The target is small ribosomal subunit protein uS17 from Planctomycetota.

Target sequence: MRKRVTGIVTSAKADKSLRVEIERRYRHAKYGKIVSGRTVCHVHDENNEAKENDIVEIVECRPLSKTKRWNLIRVVKQAIHD

Starting nanobody sequence: QWQLVESGGGLVQAGGSLRLSCTASGFTFSDYNFGWYRQTAGNEREWVAFILPLGLTRYADSVKGRFTISRDNAKNTVYLQMNSLKPEDTAVYYCAAFAGSYGGREDYWGQGTPVTVSS

The two are predicted to dock like this:
């Protein structure tokens, strides 16, 4: 079972689909510093709940299409004035 | 018992700068997403910026390139650096915290810090 991750929606123009940027934290090397990075996730949003700039929670899933490997769990916070 | 306290507001001339601070207590700061919102009298709060636990940021179009949100997890503090201020930026600025993990759905809000930008 995959962990849930938080991200920000950078595009919601396509039907039932989101572009979400997430933060990742990983150890650079066995004895190295912890570093952070960004990854783009293509997220399924069955009910078109999320809008651009929203903070969302997502979970990795089996591929739903060629590029969608994530499902939307919930909108954590909507940006006002969508 | 949680608390968010904003500071750093005041009166500034157009074109000037201010740095707002928001200090948090009573919850695990490093787990929370933060945002700044602003409100003028008689209007709904307007979103300004978000910042995630590791520093990913997003801005409203009206402030992009002028405002910078940041966080210092060691000091339990979120900042909003506001440059090139315009009279339209005049508002009460609110700091808010949002849980990113399941279970916490309450938003925490500060009481606000007023900012006035004179022409």
């Amino acid at each position: 079972m995959r962990k849930r991750v938080t991200g920000i929606v950078t595009s919601a123009k396509a039907d039932k689909s989101l572009r979400v940027e997430i933060e990742r934290r990983y150890r650079h090397a066995k004895y190295g510093k912890i570093v952070s990075g960004r990854t783009v996730c293509h997220v399924h949003d069955e009910n078109n709940e999320a809008k651009e700039n929203d903070i969302v929670e997502i979970v990795e899933c089996r591929p739903l299409s060629k590029t969608k490997r994530w499902n939307l769990i919930r909108v954590v916070k909507q940006a006002i004035h969508d | 018992q949680w608390q968010l306290v904003e500071s750093g507001g005041g009166l500034v001339q157009a074109g000037g700068s201010l740095r707002l601070s928001c200090t948090a207590s009573g919850f695990t700061f490093s787990d929370y997403n933060f945002g700044w919102y602003r409100q003028t009298a008689g209007n709904e709060r307007e979103w300004v910026a978000f910042i995630l636990p590791l520093g990913l940021t997003r801005y409203a179009d009206s402030v992009k390139g002028r405002f910078t949100i940041s966080r210092d997890n060691a000091k339990n503090t979120v900042y909003l650096q506001m440059n090139s201020l315009k009279p339209e930026d005049t508002a009460v600025y609110y700091c808010a915290a949002f849980a990113g993990s399941y279970g916490g759905r309450e938003d925490y809000w500060g009481q606000g810090t007023p900012v006035t930008v004179s022409s």

All structures and binding outcomes here are computed predictions, with no experiments behind them.

## Mutant 1: Y102->W

In the starting nanobody, the current lead, Y102 of CDR3 grazes target E57. What does tryptophan do there?

Predicted affinity is about the same, so the mutation is not kept. W102 brushes target R4 instead, and binder L54 loses target S36. Both rings probably sit too far out to matter.

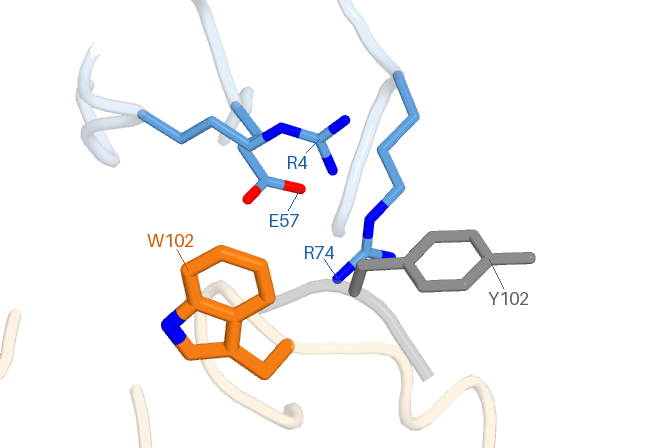
Y102->W is shown with target R4, E57 and R74, with the old side chain gray, the new one orange and target residues blue. In every panel, a dashed line is a polar contact in that particular model; the description keeps to bonds found in a majority of the models.

## Mutant 2: A99->Y

Binder A99, in CDR3, lightly touches target R74 and V76. How does a much larger tyrosine fare?

The mutant is level with the current lead by the score, and alanine stays. Y99 makes a backbone hydrogen bond to target R74, but the ring itself seems to add little.

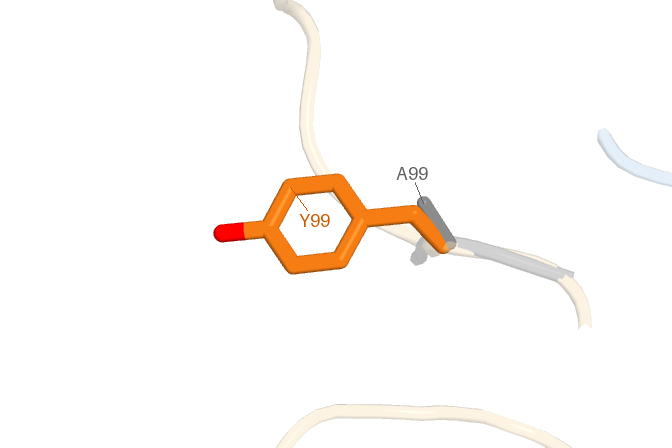
A99->Y is shown with no target residue close enough to draw.

## Mutant 3: L56->R

Binder L56, in CDR2, lies against target I8, E21, E23 and R38, with a backbone hydrogen bond to E23. What happens with arginine?

Predicted affinity is lower. R56 forms salt bridges with both glutamates, but the backbone bond is lost and the nanobody shifts. Repulsion from nearby target R38 may help offset the new charge pairs.

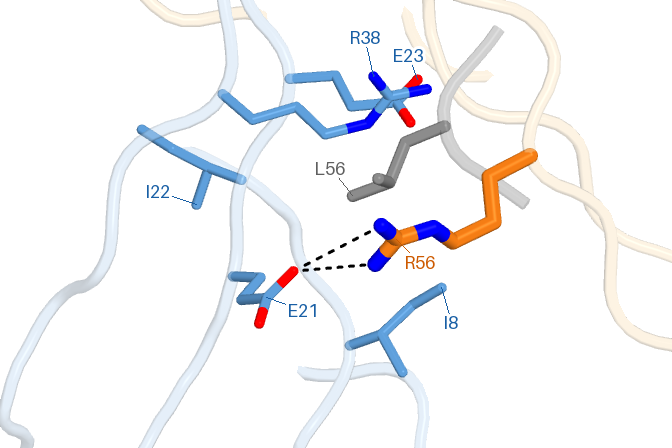
L56->R appears with target I8, E21, I22, E23 and R38.

## Mutant 4: R58->L

Binder R58, in CDR2, contacts target I8, T10 and N53, forms a salt bridge with E52 and hydrogen-bonds to N53. How does leucine compare?

It is far inferior by the score. L58 still meets target I8 and N53, but both polar interactions vanish, and binder L52 loses target I55. Nonpolar contact alone is apparently insufficient here.

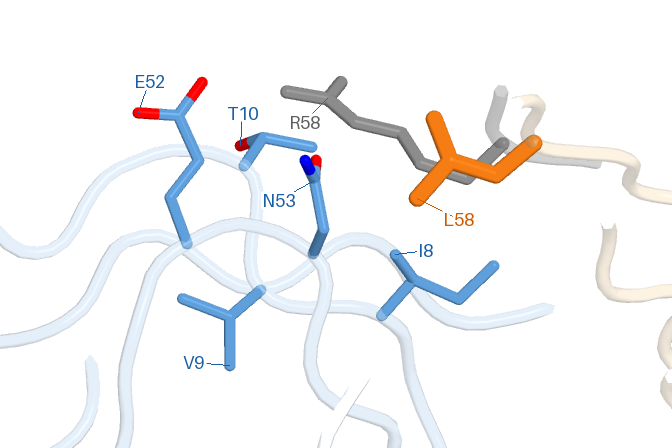
R58->L is drawn with target I8, V9, T10, E52 and N53.

## Mutant 5: P53->Y

Binder P53, in CDR2, only skims target E23. What follows when it becomes tyrosine?

Predicted affinity is much lower. Y53 merely grazes target E23 and R25, while binder N33, L52 and R58 lose close contact with target I55, T6 and N53, respectively. Proline may hold the loop in a shape that positions its neighbors.

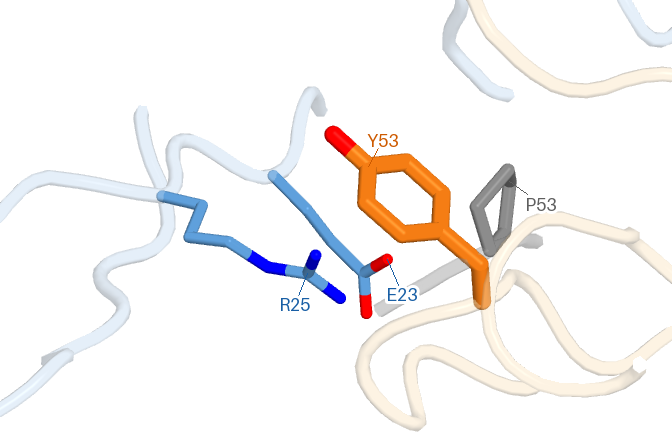
P53->Y is shown beside target E23 and R25.

## Mutant 6: L52->A

Binder L52, in CDR2, rests on target T6, G7, I8, E23 and I55. What is the effect of alanine?

The score rates this mutant inferior to the current lead. A52 reaches only target E23, the nanobody shifts, and binder Y37 loses its hydrogen bond to the backbone of target Q78. Leucine likely fills space over the target's strands that a methyl group cannot.

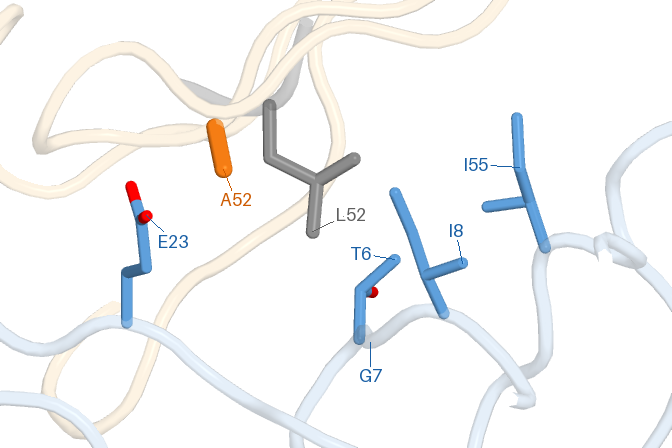
L52->A appears with target T6, G7, I8, E23 and I55.

## Mutant 7: F98->L

Binder F98, in CDR3, leans against target K77. How does leucine do in its place?

The result is a much lower predicted affinity. L98 still contacts target K77, and binder Y102 gains target R25, so the contacts do not explain the drop. A flat ring may cover the lysine's long side chain better.

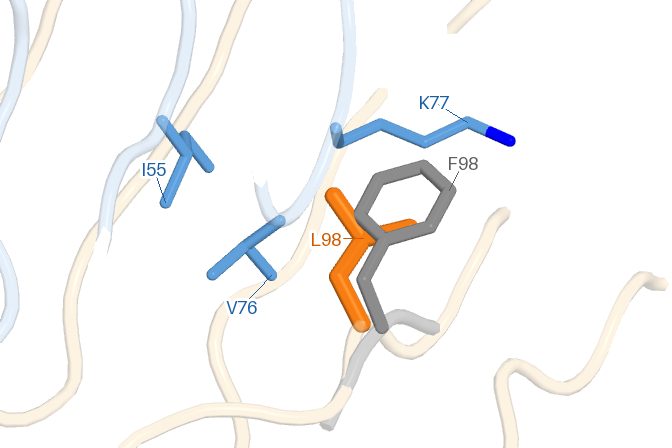
F98->L is drawn with target I55, V76 and K77.

## Mutant 8: L56->W

Binder L56 sits among target I8, E21, E23 and R38. What does tryptophan change?

By the score, the mutant is far inferior. W56 keeps those partners and the backbone bond, but binder L52 loses target I55. The bulky ring may disturb the neighboring fit, though the contacts show little of this.

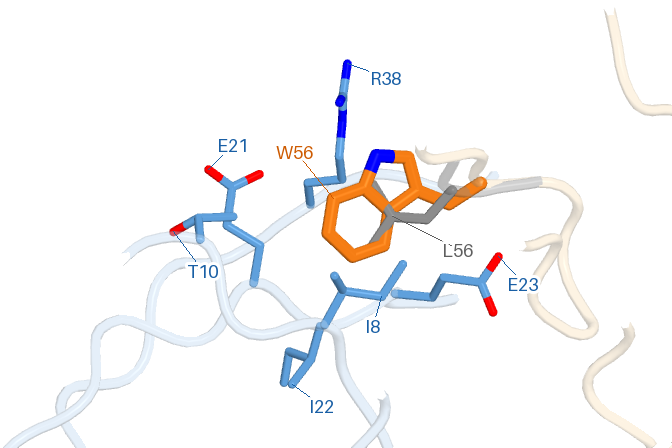
L56->W is shown with target I8, T10, E21, I22, E23 and R38.

## Mutant 9: L54->H

Binder L54, in CDR2, touches target E23, R25 and S36, and its backbone hydrogen-bonds to E23. How does histidine fare?

Predicted affinity is far lower. H54 retains only contact with target E23, without the hydrogen bond, and binder L52 loses that same residue. The stiffer, more polar ring probably keeps the loop from settling closely.

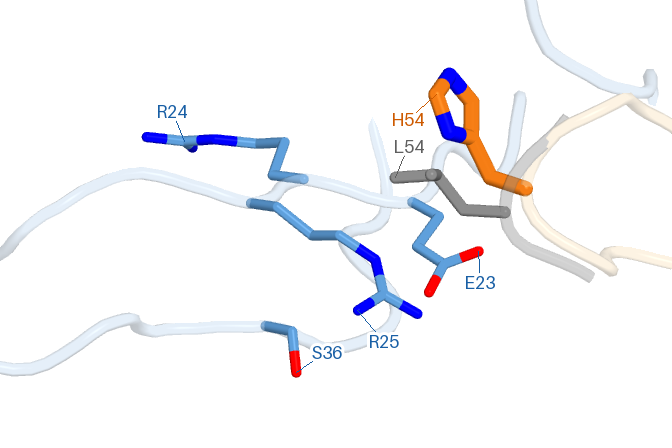
L54->H appears with target E23, R24, R25 and S36.

## Mutant 10: A99->P

Binder A99 is just within reach of target R74 and V76. What happens with proline?

Predicted affinity is higher, and this mutant becomes the current lead. P99 touches the same residues just as lightly, but binder S101 gains a hydrogen bond to target E57. Since tyrosine made no difference here, proline plausibly works by constraining the CDR3 backbone.

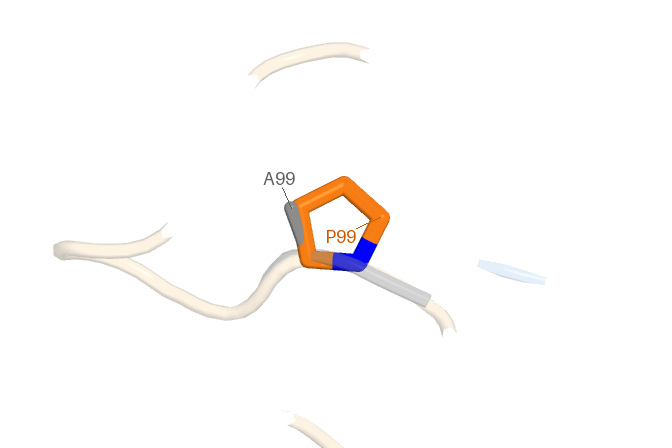
A99->P is shown with no target residue near enough to include.

## Mutant 11: S101->L

Binder S101, in CDR3, now hydrogen-bonds to target E57. How does leucine compare?

The mutant is superior by the score and becomes the current lead, carrying both P99 and L101. Leucine gives up the hydrogen bond but lies against target R4, V5 and E57. Covering the valine and the nonpolar stems of the charged residues is probably worth more than an exposed hydrogen bond.

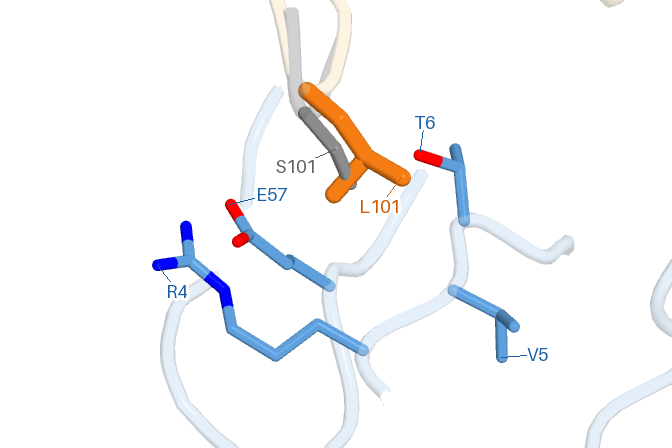
S101->L is drawn with target R4, V5, T6 and E57.

## Mutant 12: F98->L

Binder F98 still rests on target K77. What does leucine do with P99 and L101 present?

Again, predicted affinity is much lower. L98 keeps the contact and binder D107 gains a salt bridge to that lysine, but binder Y37 loses its bond to the backbone of target A79, and binder L54 loses target R24. The repeated result suggests that the ring itself matters.

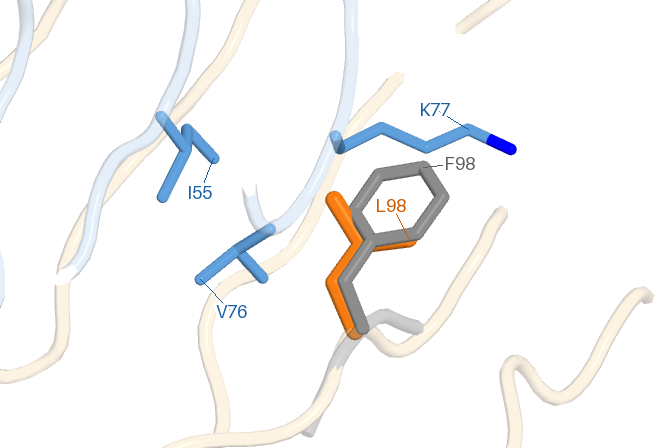
F98->L appears with target I55, V76 and K77.

## Mutant 13: L56->F

In the current lead, L56 contacts target I8, E21, I22, E23 and R38. What is the effect of phenylalanine?

It proves far inferior by the score. F56 keeps the backbone bond but loses target I22, and binder R58 no longer rests against target N53. With arginine and tryptophan also inferior, this site seems sized for leucine.

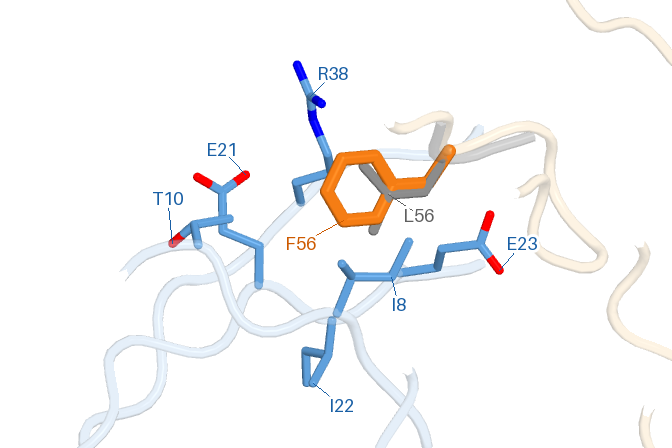
L56->F is shown with target I8, T10, E21, I22, E23 and R38.

## Mutant 14: N33->V

Binder N33, in CDR1, sits against target I55. What follows when it becomes valine?

Predicted affinity ends up much lower. V33 still meets target I55, but binder L52 loses target T6 and I55, and binder Y37 loses target K77. Binder R58 and D107 gain polar contacts that do not compensate. Valine's branched shape may unsettle the surrounding side chains.

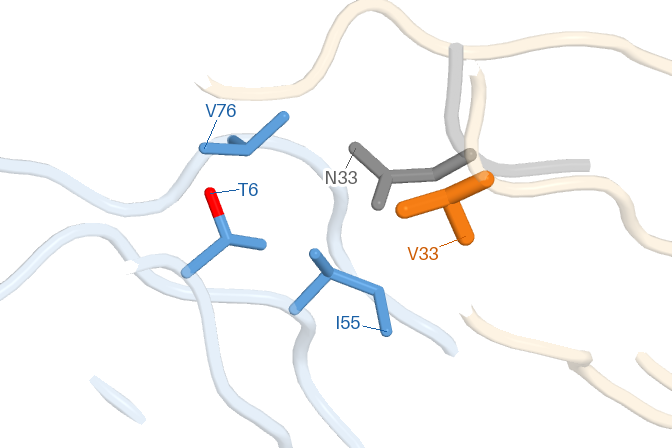
N33->V is drawn with target T6, I55 and V76.

## Mutant 15: R58->L

Binder R58 still engages target I8, T10, E52 and N53. How does leucine fare in the current lead?

The mutant is far inferior by the score. It cannot be placed reliably on the target, so its contacts are unknown. As before, the loss of arginine's salt bridge and hydrogen bond is a likely cause.

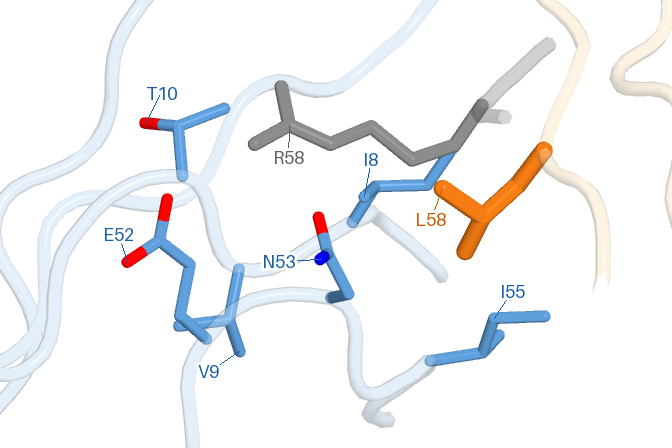
R58->L appears with target I8, V9, T10, E52, N53 and I55.

## Mutant 16: P53->L

Binder P53 makes glancing contact with target E23. What does leucine change?

Predicted affinity is far lower. L53 gains a backbone hydrogen bond to target E23, but the nanobody moves, and binder Y37 loses its bonds to target Q78 and A79. Like tyrosine, leucine probably cannot preserve the loop shape that proline sets.

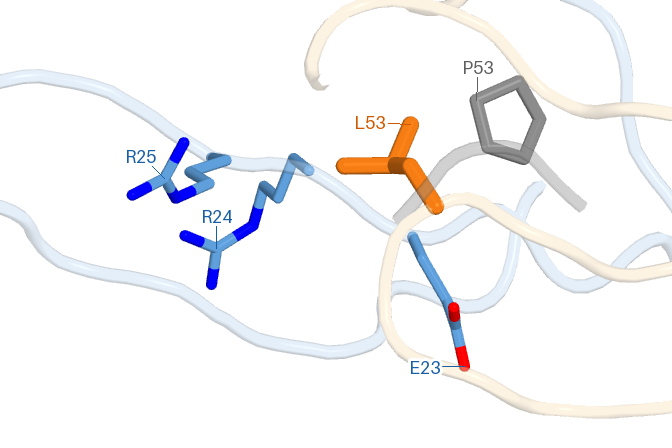
P53->L is shown beside target E23, R24 and R25.

## Mutant 17: F98->G

The ring of binder F98 lies along target K77. What happens with glycine?

The score ranks this mutant far inferior, and no dependable bound arrangement emerges. Removing the side chain presumably uncovers the lysine and loosens CDR3.

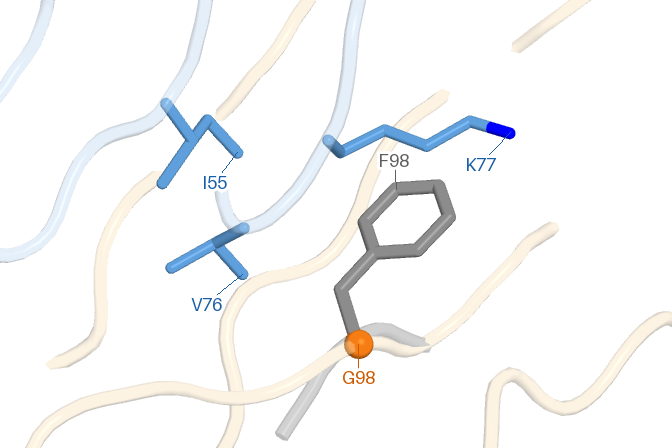
F98->G is laid onto the current lead's pose, with target I55, V76 and K77.

## Mutant 18: D107->N

Binder D107, in CDR3, forms a salt bridge with target K77 in the starting design but only grazes it in the current lead. How does asparagine compare?

It gives a much lower predicted affinity. N107 has no lasting target contact, and binder Y37 loses its bond to target A79. A negative charge near the lysine may help even without a close salt bridge.

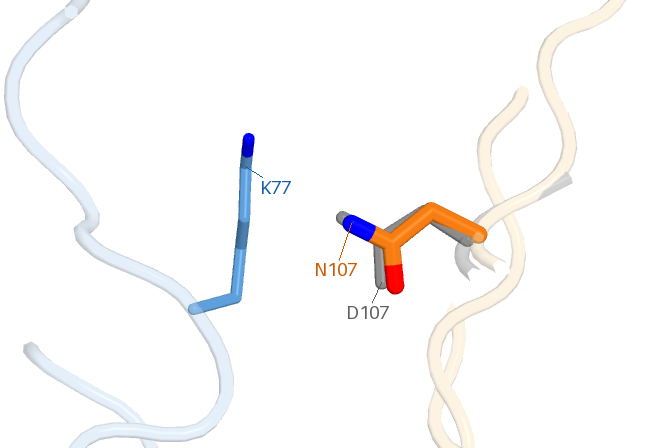
D107->N is drawn with target K77.

## Mutant 19: F98->R

Binder F98 has target K77 as its partner. What does arginine do there?

This mutant is far inferior by the score. Its position on the target is too uncertain to read contacts from. Arginine likely both forfeits the aromatic fit and repels the lysine.

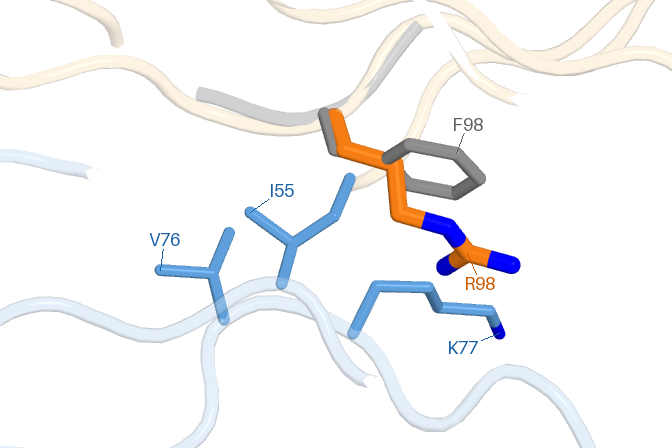
F98->R is overlaid on the current lead's pose, with target I55, V76 and K77.

## What the predictions favor

The best design overall carries A99->P and S101->L. Its interface is confidently modelled, and its predicted affinity is higher than that of the starting nanobody.

Final sequence: QWQLVESGGGLVQAGGSLRLSCTASGFTFSDYNFGWYRQTAGNEREWVAFILPLGLTRYADSVKGRFTISRDNAKNTVYLQMNSLKPEDTAVYYCAAFPGLYGGREDYWGQGTPVTVSS

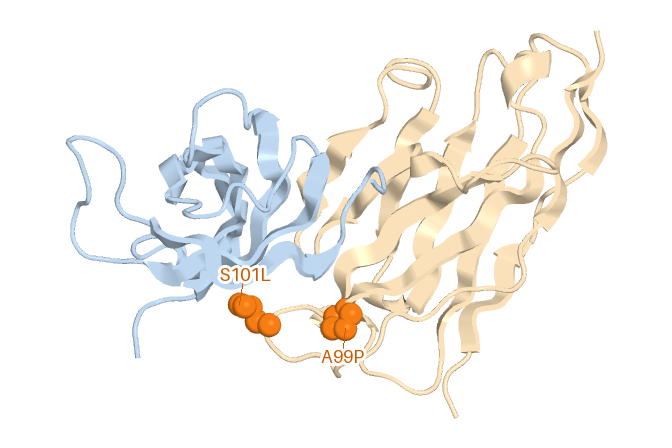
The final complex shows the target in pale blue and the binder in pale orange, with A99->P and S101->L as orange spheres.

CDR2 carries much of the modelled interface. The predictions favor leucines at binder positions 52, 54 and 56, covering the strands around target I8 and E23 while the loop's backbone hydrogen-bonds to E23. They also favor proline at 53, probably for loop shape, and arginine at 58 to pair with target E52 and N53.

In CDR3, they favor phenylalanine at 98 and aspartate at 107 near target K77, proline at 99, and leucine at 101 against target R4, V5 and E57. Binder N33 is best kept beside target I55. Binder Y37, W47 and F50 also contribute contacts, though no mutant tests them.

The predictions argue against enlarging binder L56, shrinking L52, putting histidine at 54 or valine at 33, replacing P53 or F98, and removing the charge of R58 or D107. The gains come from lightly engaged CDR3 positions, with the closely fitted CDR2 left intact.